# Reshaping a minibinder against an Hpt domain

The surface this binder covers is mostly helix, with one short loop. At one end, two glutamates lead into that loop, and the helix beyond it presents a pair of arginines. A patch of isoleucine and leucine lies toward the middle, beside a helical stretch of glycine, serine and threonine that ends near a histidine. The target is an Hpt domain-containing protein from Planobispora siamensis, and the 79-residue binder meets it with two helices and their connecting loop.

Target sequence: FQTSVSLCSRLSGICRAPHLLDPVIIEELRETGATFTDRILPRYLRTASQTAAAIRLAAARCDMAELARLAHTLRGSSGTLAGTVLSGTCADLEQAANDGDRVAAAALAIAVEQQTYATCQALRATFTPSTG

Starting binder: MAERRTVERRFRGYARLARRALEQLRRMRRDGASRSALESQYDFFEEILRGFREDFPDQPERVERISRRLQRAADRILA

Computed backbone of the complex, before any changes:
Amino acid sequence: FQTSVSLCSRLSGICRAPHLLDPVIIEELRETGATFTDRILPRYLRTASQTAAAIRLAAARCDMAELARLAHTLRGSSGTLAGTVLSGTCADLEQAANDGDRVAAAALAIAVEQQTYATCQALRATFTPSTG
Amino acid sequence: MAERRTVERRFRGYARLARRALEQLRRMRRDGASRSALESQYDFFEEILRGFREDFPDQPERVERISRRLQRAADRILA
């Protein structure tokens, strides 16, 4: 039972939180090898960072259509790479933005930005070789 | 012998990654994602397929067979 994954994202903060990642998918990604770590993961880390920054700007403008679009984009790539917590929060943000719920959308945009940073750090910690 | 098992495990892991990216694209279409969002996930899927071809140059027929099947499915989703 993985109840501690959900609880840890609330209690331990967002830094260095590998429990943000689906462990079944992580084990599958480890088998992919150097193409994942050298090509796919760096592209995701760059794109996710750019998308999180765009989400912050769209939230500051109260641009609900742009928030929904950005959330959906981040949802797909994050879900592919084991970032299932972030992917779920992106789905919630998209729903809130589509519903015009400005209060929920603003709160979820903050959560998505924080979880994007934490997810990227967890992926780096999982797959980047230690420098020692 | 251990090297052959390792390469086969990597091949199957990579094929599974490509299928996961395709399933994510399919789910996004089903959930009503915008054209822009679908195109972003499609570009990610294509990057995965390029890596697939580069990482297994000794198995070109196998890689191509899998890649063509997945590419056709992705193209139908975007059509």

All structures here come from models, and the effects on binding are predicted from those modelled interfaces, not measured. Each variant is built on the best design so far and compared with it. That design is called the reference, and at first it is the starting binder.

## 1. R9T

Arg9, on the binder's first helix, rests against target Glu31. Provided R9T is present, the binder's predicted hold on the target stays about the same, and the reference is unchanged. The shorter threonine only grazes Glu31, which suggests that the arginine's contact contributes little here.

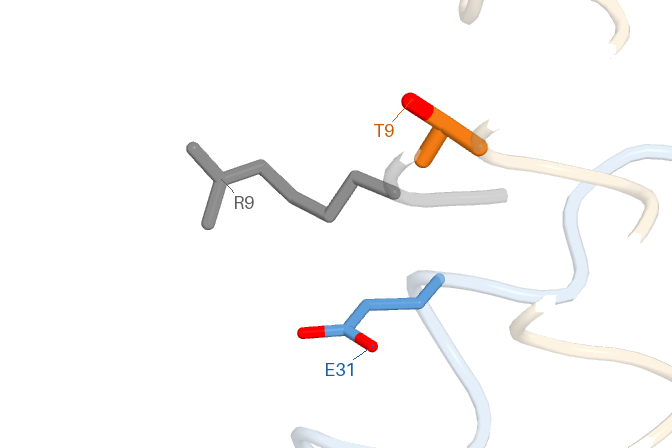
R9T beside target Glu31, with the old side chain in gray, the new one in orange and target residues in blue. The close-ups each come from a single predicted structure, whose polar contacts are dashed; some don't hold up in repeat predictions, and the text doesn't count them.

## 2. A37W

Binder Ala37, on the second helix, sits against target His72. A37W is likely to be detrimental to binding, and it is dropped. The model cannot place this variant with confidence, so there are no new contacts to read. A plausible reason is that a gap suited to a methyl group cannot take tryptophan's double ring.

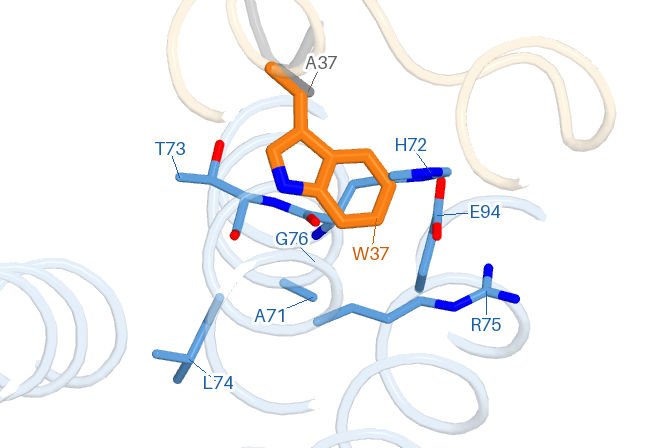
A37W laid onto the reference pose, with target residues including His72, Arg75 and Gly76.

## 3. R9V

This change replaces binder Arg9, the neighbour of target Glu31, with a small, branched hydrocarbon. The R9V form is predicted to grip about as tightly as the reference, so arginine stays. Valine still leans on Glu31. With threonine tolerated too, the position seems to need neither length nor positive charge.

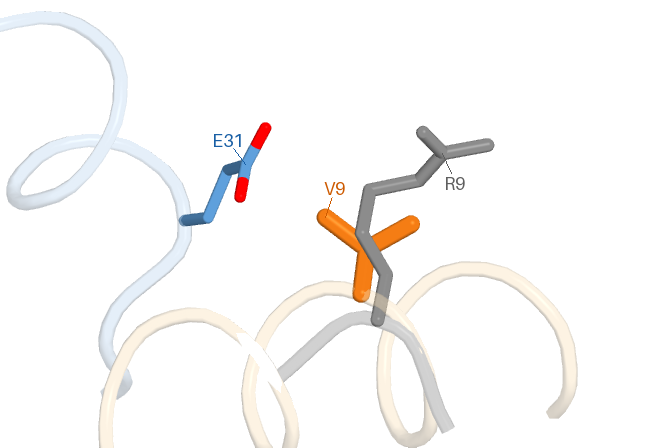
R9V next to target Glu31.

## 4. R10L and G13Y

On the first helix, binder Arg10 skims target Glu31, Thr32 and Gly33, while binder Gly13 lightly brushes Glu31 and Thr32. With R10L and G13Y present, the hold is expected to loosen sharply, and neither is kept. No reliable binding arrangement emerges. Tyrosine may crowd the target loop, or leucine may suit this polar spot poorly, but the pair does not separate those possibilities.

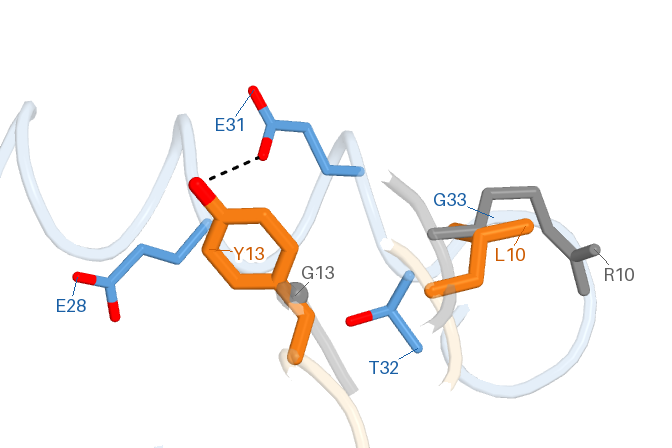
R10L and G13Y by target Glu28, Glu31, Thr32 and Gly33.

## 5. A21P

Binder Ala21 lies within the first helix, just within reach of target Thr80. A21P is likely to weaken binding, so alanine remains. The variant's position on the target is uncertain. Proline lacks the amide hydrogen that a helix uses for hydrogen bonding, and it may distort the segment that presents the binder's Arg20 and Gln24.

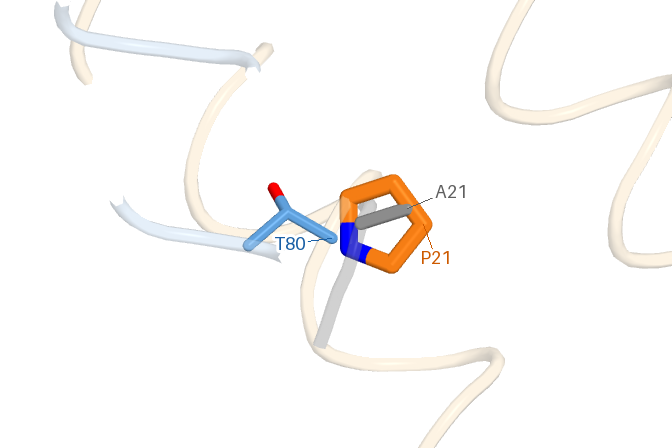
A21P near target Thr80.

## 6. A33Y

Ala33 belongs to the loop between the binder's helices and touches target His72. The A33Y form is predicted to grip far less tightly and is set aside. The model finds no convincing way to dock it. As at position 37, a large ring replaces an alanine facing His72, so a shortage of room is a reasonable guess.

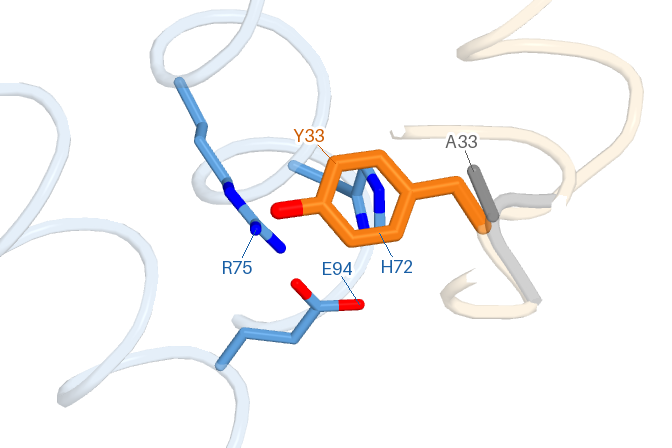
A33Y overlaid on the reference pose, with target His72, Arg75 and Glu94.

## 7. F44Y

Binder Phe44, on the second helix, nestles among target Ile40, Ser77, Thr80 and Leu81. Provided F44Y is present, the hold is expected to loosen, so phenylalanine stays. The modelled complex is too uncertain to show where the ring goes. Tyrosine adds only a hydroxyl, but burying that group in a partly greasy pocket could be costly if it finds no hydrogen-bond partner.

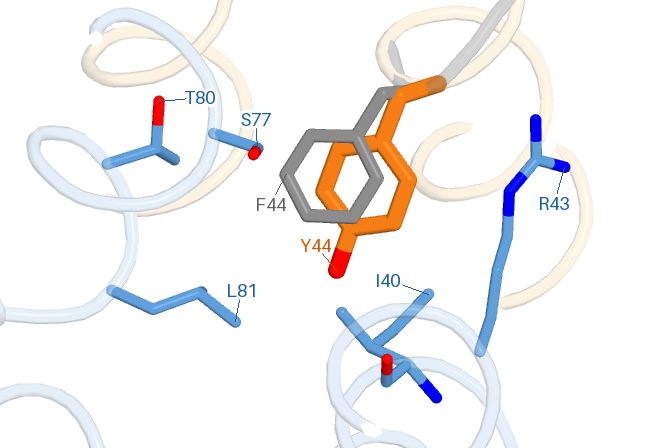
F44Y placed on the reference pose among target Ile40, Arg43, Ser77, Thr80 and Leu81.

## 8. I48W

One turn along, binder Ile48 makes a hydrophobic contact with target Ile40. Relative to the reference, I48W is likely to harm binding, and it is not carried forward. No dependable pose results. Tryptophan is also hydrophobic, so its size and flat shape are the likelier problems.

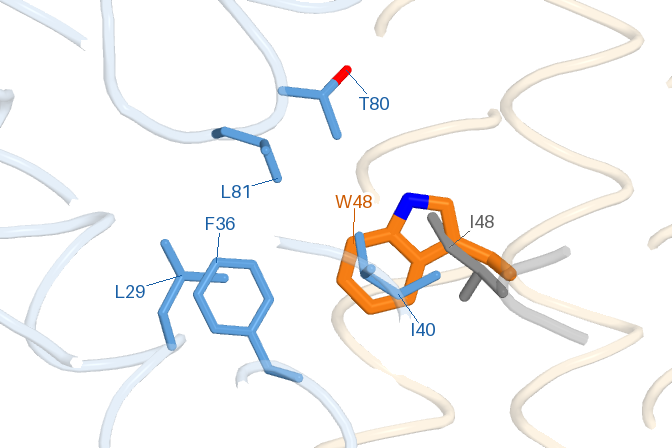
I48W with target Leu29, Phe36, Ile40, Thr80 and Leu81.

## 9. R10Y and A21Y

Two light contacts on the first helix change together: binder Arg10 by target Glu31, Thr32 and Gly33, and binder Ala21 by target Thr80. The form with R10Y and A21Y is predicted to grip less tightly, and the reference stands. Its placement is unresolved. Either ring might get in the way, and this variant alone cannot say which.

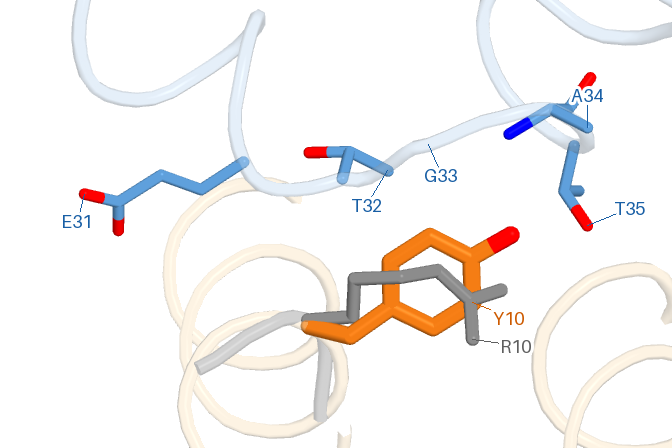
R10Y superimposed on the reference pose, beside the target stretch from Glu31 to Thr35.

## 10. A21Y

Here tyrosine replaces only binder Ala21, with its faint contact to target Thr80. With A21Y present, the predicted hold loosens greatly, and the change is discarded. Again the model settles on no trustworthy pose. A21Y is damaging by itself, perhaps because the ring props the helix away from the target. Nothing in the contacts explains why it fares less badly alongside R10Y.

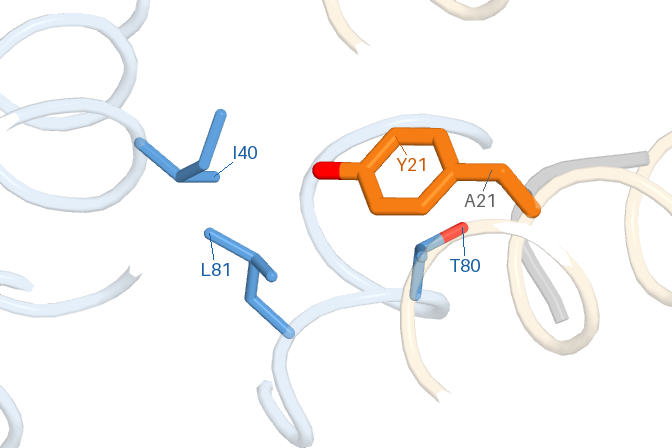
A21Y near target Ile40, Thr80 and Leu81.

## 11. R20Q and E54D

Binder Arg20 lies against target Ile25 and Thr80 and forms a salt bridge with target Glu28. On the second helix, binder Glu54 pairs with target Arg39. Together, R20Q and E54D are likely to be detrimental to binding, and neither is retained. The docking is unreliable, so any explanation is tentative. Glutamine removes the charge from one salt bridge and aspartate shortens the reach of the other, and either could matter.

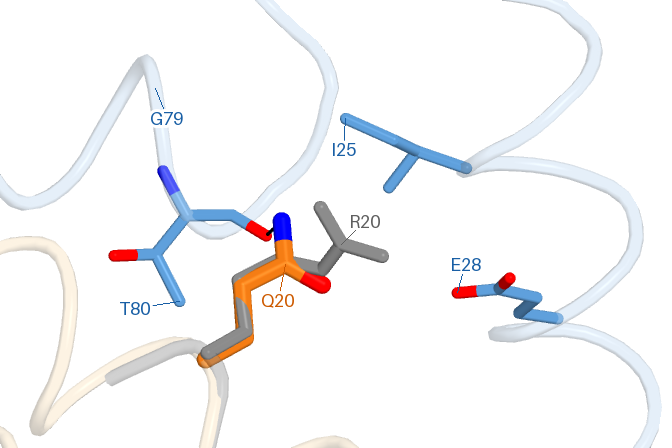
R20Q with target Ile25, Glu28, Gly79 and Thr80.

## 12. R10Y and A37L

Binder Arg10 grazes the target from Glu31 to Gly33, and binder Ala37 meets target His72. The form carrying R10Y and A37L is expected to grip less tightly, so both are dropped. The model cannot fix its position. Crowding at His72 would fit the tryptophan result at position 37, but the tyrosine could also be responsible.

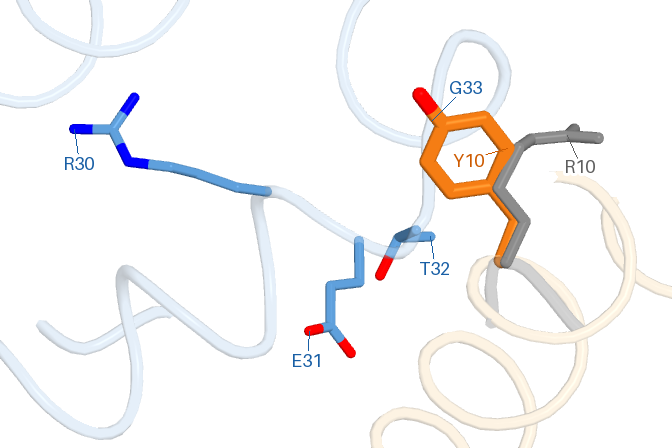
R10Y laid onto the reference pose, by target Arg30, Glu31, Thr32 and Gly33.

## 13. D55E

Binder Asp55, on the second helix, touches target Thr35 and hydrogen-bonds to it. Provided D55E is present, the hold is predicted to tighten greatly, and this variant becomes the reference.

Glu55 keeps both interactions with Thr35, reaches target Gly33, and adds hydrogen bonds to the backbone of target Ala34 and Thr35. Those two residues begin a helix, where exposed backbone NH groups welcome a carboxylate. One extra methylene probably brings the acid within range. Elsewhere, binder Arg9 gains a salt bridge with target Glu31, and binder Phe44 now touches target Arg43.

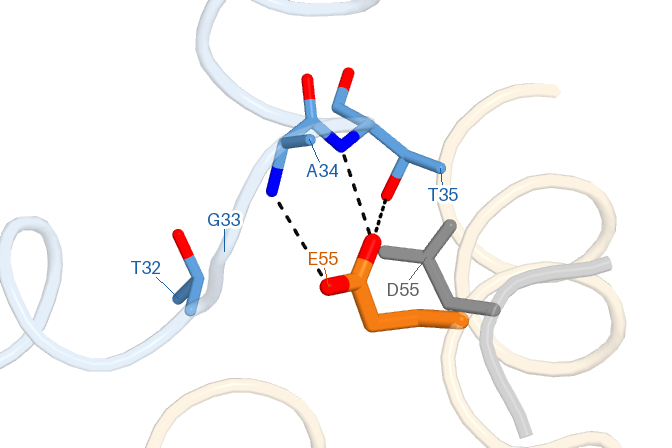
D55E beside target Thr32, Gly33, Ala34 and Thr35.

## 14. R10N

In the new reference, binder Arg10 rests on target Glu31. R10N is likely to benefit binding, and it joins D55E in the reference. Asn10 lies against both Glu31 and Thr32 of the target, and binder Arg16 forms a salt bridge with Glu31. A compact polar side chain may fit this loop better than a long arginine. Leucine and tyrosine here came only with other changes, so they offer no clean comparison.

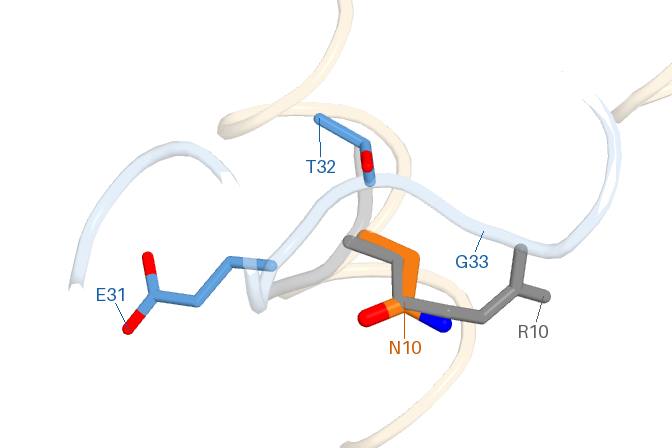
R10N with target Glu31, Thr32 and Gly33.

## 15. E55L

Binder Glu55 contacts target Gly33 and Thr35, with hydrogen bonds to Thr35 and to the backbone of Ala34 and Thr35. The E55L form is predicted to grip far less tightly, so glutamate stays.

Leucine still touches Thr35 but makes none of those bonds. Binder Tyr14 trades its own hydrogen bond to Thr35 for simple contact, and the binder's Asn10 and Leu17 lose touch with the target's Glu31 and Phe36, respectively. Taken with aspartate and glutamate, leucine suggests that this site needs hydrogen-bond acceptors as well as reach.

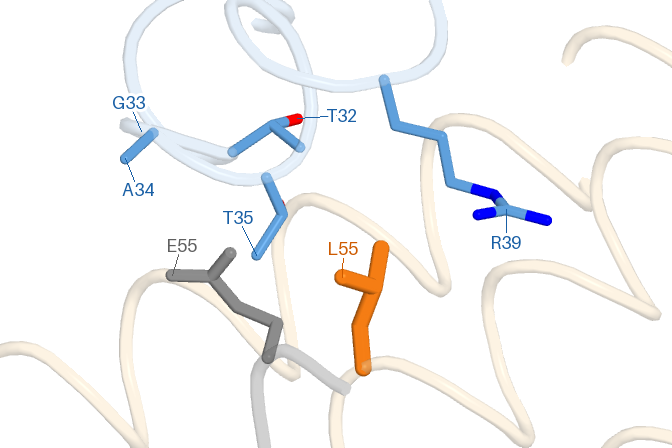
E55L near target Thr32, Gly33, Ala34, Thr35 and Arg39.

## 16. R16H and E47F

Binder Arg16 leans on target Glu28 and forms a salt bridge with Glu31. Binder Glu47 lies against target Arg39, Ile40 and Arg43, pairing its charge with Arg39. With R16H and E47F present, the hold is expected to loosen sharply, and neither is kept.

His16 touches and hydrogen-bonds to Glu28, while Phe47 contacts Ile40 and Arg43, but both salt bridges are gone. Along the first helix, binder Asn10 leaves target Glu31, binder Leu17 leaves target Leu29, and binder Tyr14 touches target Thr35 without its hydrogen bond. Lost charge pairing is a plausible cause, though neither change can be singled out.

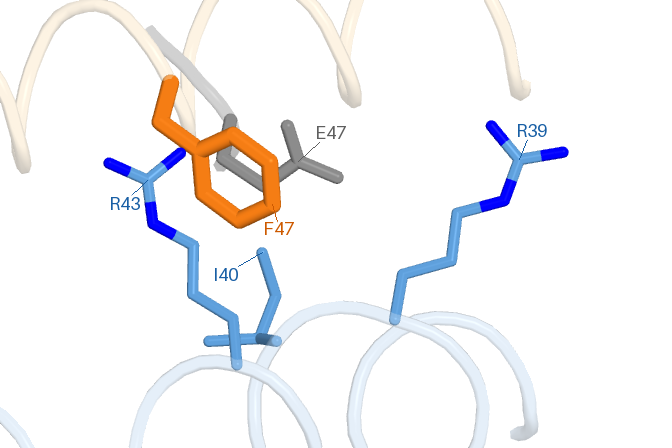
E47F with target Arg39, Ile40 and Arg43.

## 17. G13N and R50D

Binder Gly13 makes only glancing contact with target Glu28, Glu31 and Thr32. On the second helix, binder Arg50 puts a positive charge near target Arg39 and Arg43, which are also positive. G13N and R50D together are likely to be beneficial for binding, and both enter the reference.

Asn13 rests on Glu28 and hydrogen-bonds to the backbone of Glu28 and Glu31. Asp50 replaces repulsion with a salt bridge to Arg39. Both make chemical sense, and their shares of the gain are unknown. Binder Ser36 also meets target Arg69, while the binder gives up Tyr14's hydrogen bond to target Thr35, Arg16's salt bridge to target Glu31 and Glu47's contact with target Ile40.

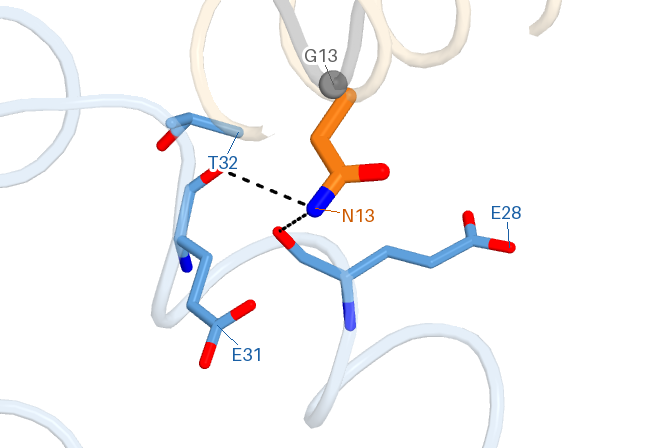
G13N beside target Glu28, Glu31 and Thr32.

## 18. R9I and M28L

Binder Arg9 touches target Glu31 and forms a salt bridge with it, while binder Met28, late in the first helix, rests on target His72. The form with R9I and M28L is predicted to grip about as tightly, so the reference is unchanged.

Ile9 and Leu28 keep those contacts, minus the salt bridge. Binder Ala37 meets His72, binder Glu47 pairs with target Arg43, and binder Arg27 no longer sits near the like charge of target Arg75. Both changes may be tolerated, or small gains and losses may cancel.

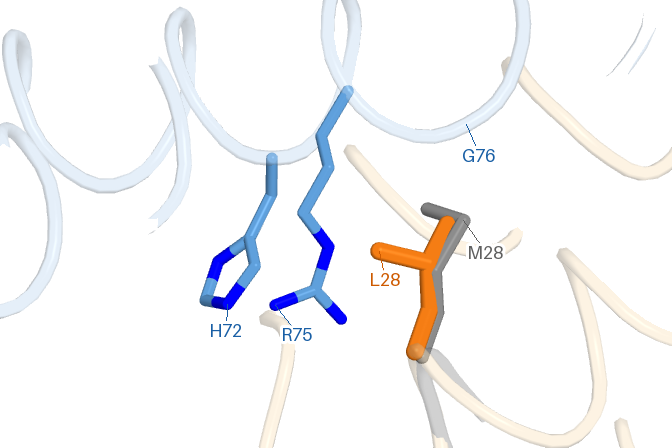
M28L with target His72, Arg75 and Gly76.

## What this target wants

The best design overall is variant 17, which carries R10N, G13N, R50D and D55E. Its interface is modelled with confidence, and it is predicted to bind far better than the starting binder.

Final binder: MAERRTVERNFRNYARLARRALEQLRRMRRDGASRSALESQYDFFEEILDGFREEFPDQPERVERISRRLQRAADRILA

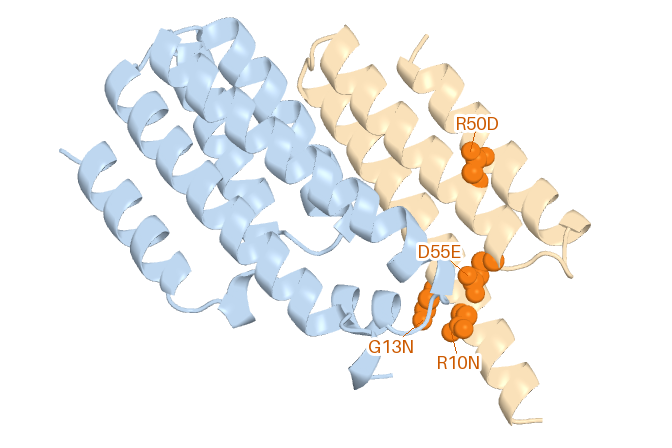
The final complex, with the target in pale blue, the binder in pale orange and the side chains that differ from the start as orange spheres.

Most clearly, the predictions favor glutamate at binder position 55, where it reaches the backbone of target Ala34 and Thr35. They also favor asparagine at 10 and, as a pair, asparagine at 13 and aspartate at 50. Charges complement each other in the final model: the binder's Glu47, Asp50 and Glu54 surround target Arg39, its Arg20 pairs with target Glu28, and its Asp31 pairs with target Arg75.

In the middle, the predictions favor keeping binder Phe44 and Ile48 against the hydrophobic patch around target Ile40. Binder Leu17 touches target Leu29 and Phe36, and binder Gln41 hydrogen-bonds to target Ser77 and Thr80, though neither position was varied. Position 9 appears forgiving.

The predictions argue against large rings in place of the binder's alanines at 21, 33 and 37, proline at 21, an added hydroxyl at 44, tryptophan at 48 and leucine at 55. Paired changes that disturb existing salt bridges also fare poorly. Overall, the models favor a snug hydrophobic centre, small side chains where the surfaces come close, and polar groups with the length and charge to meet their partners.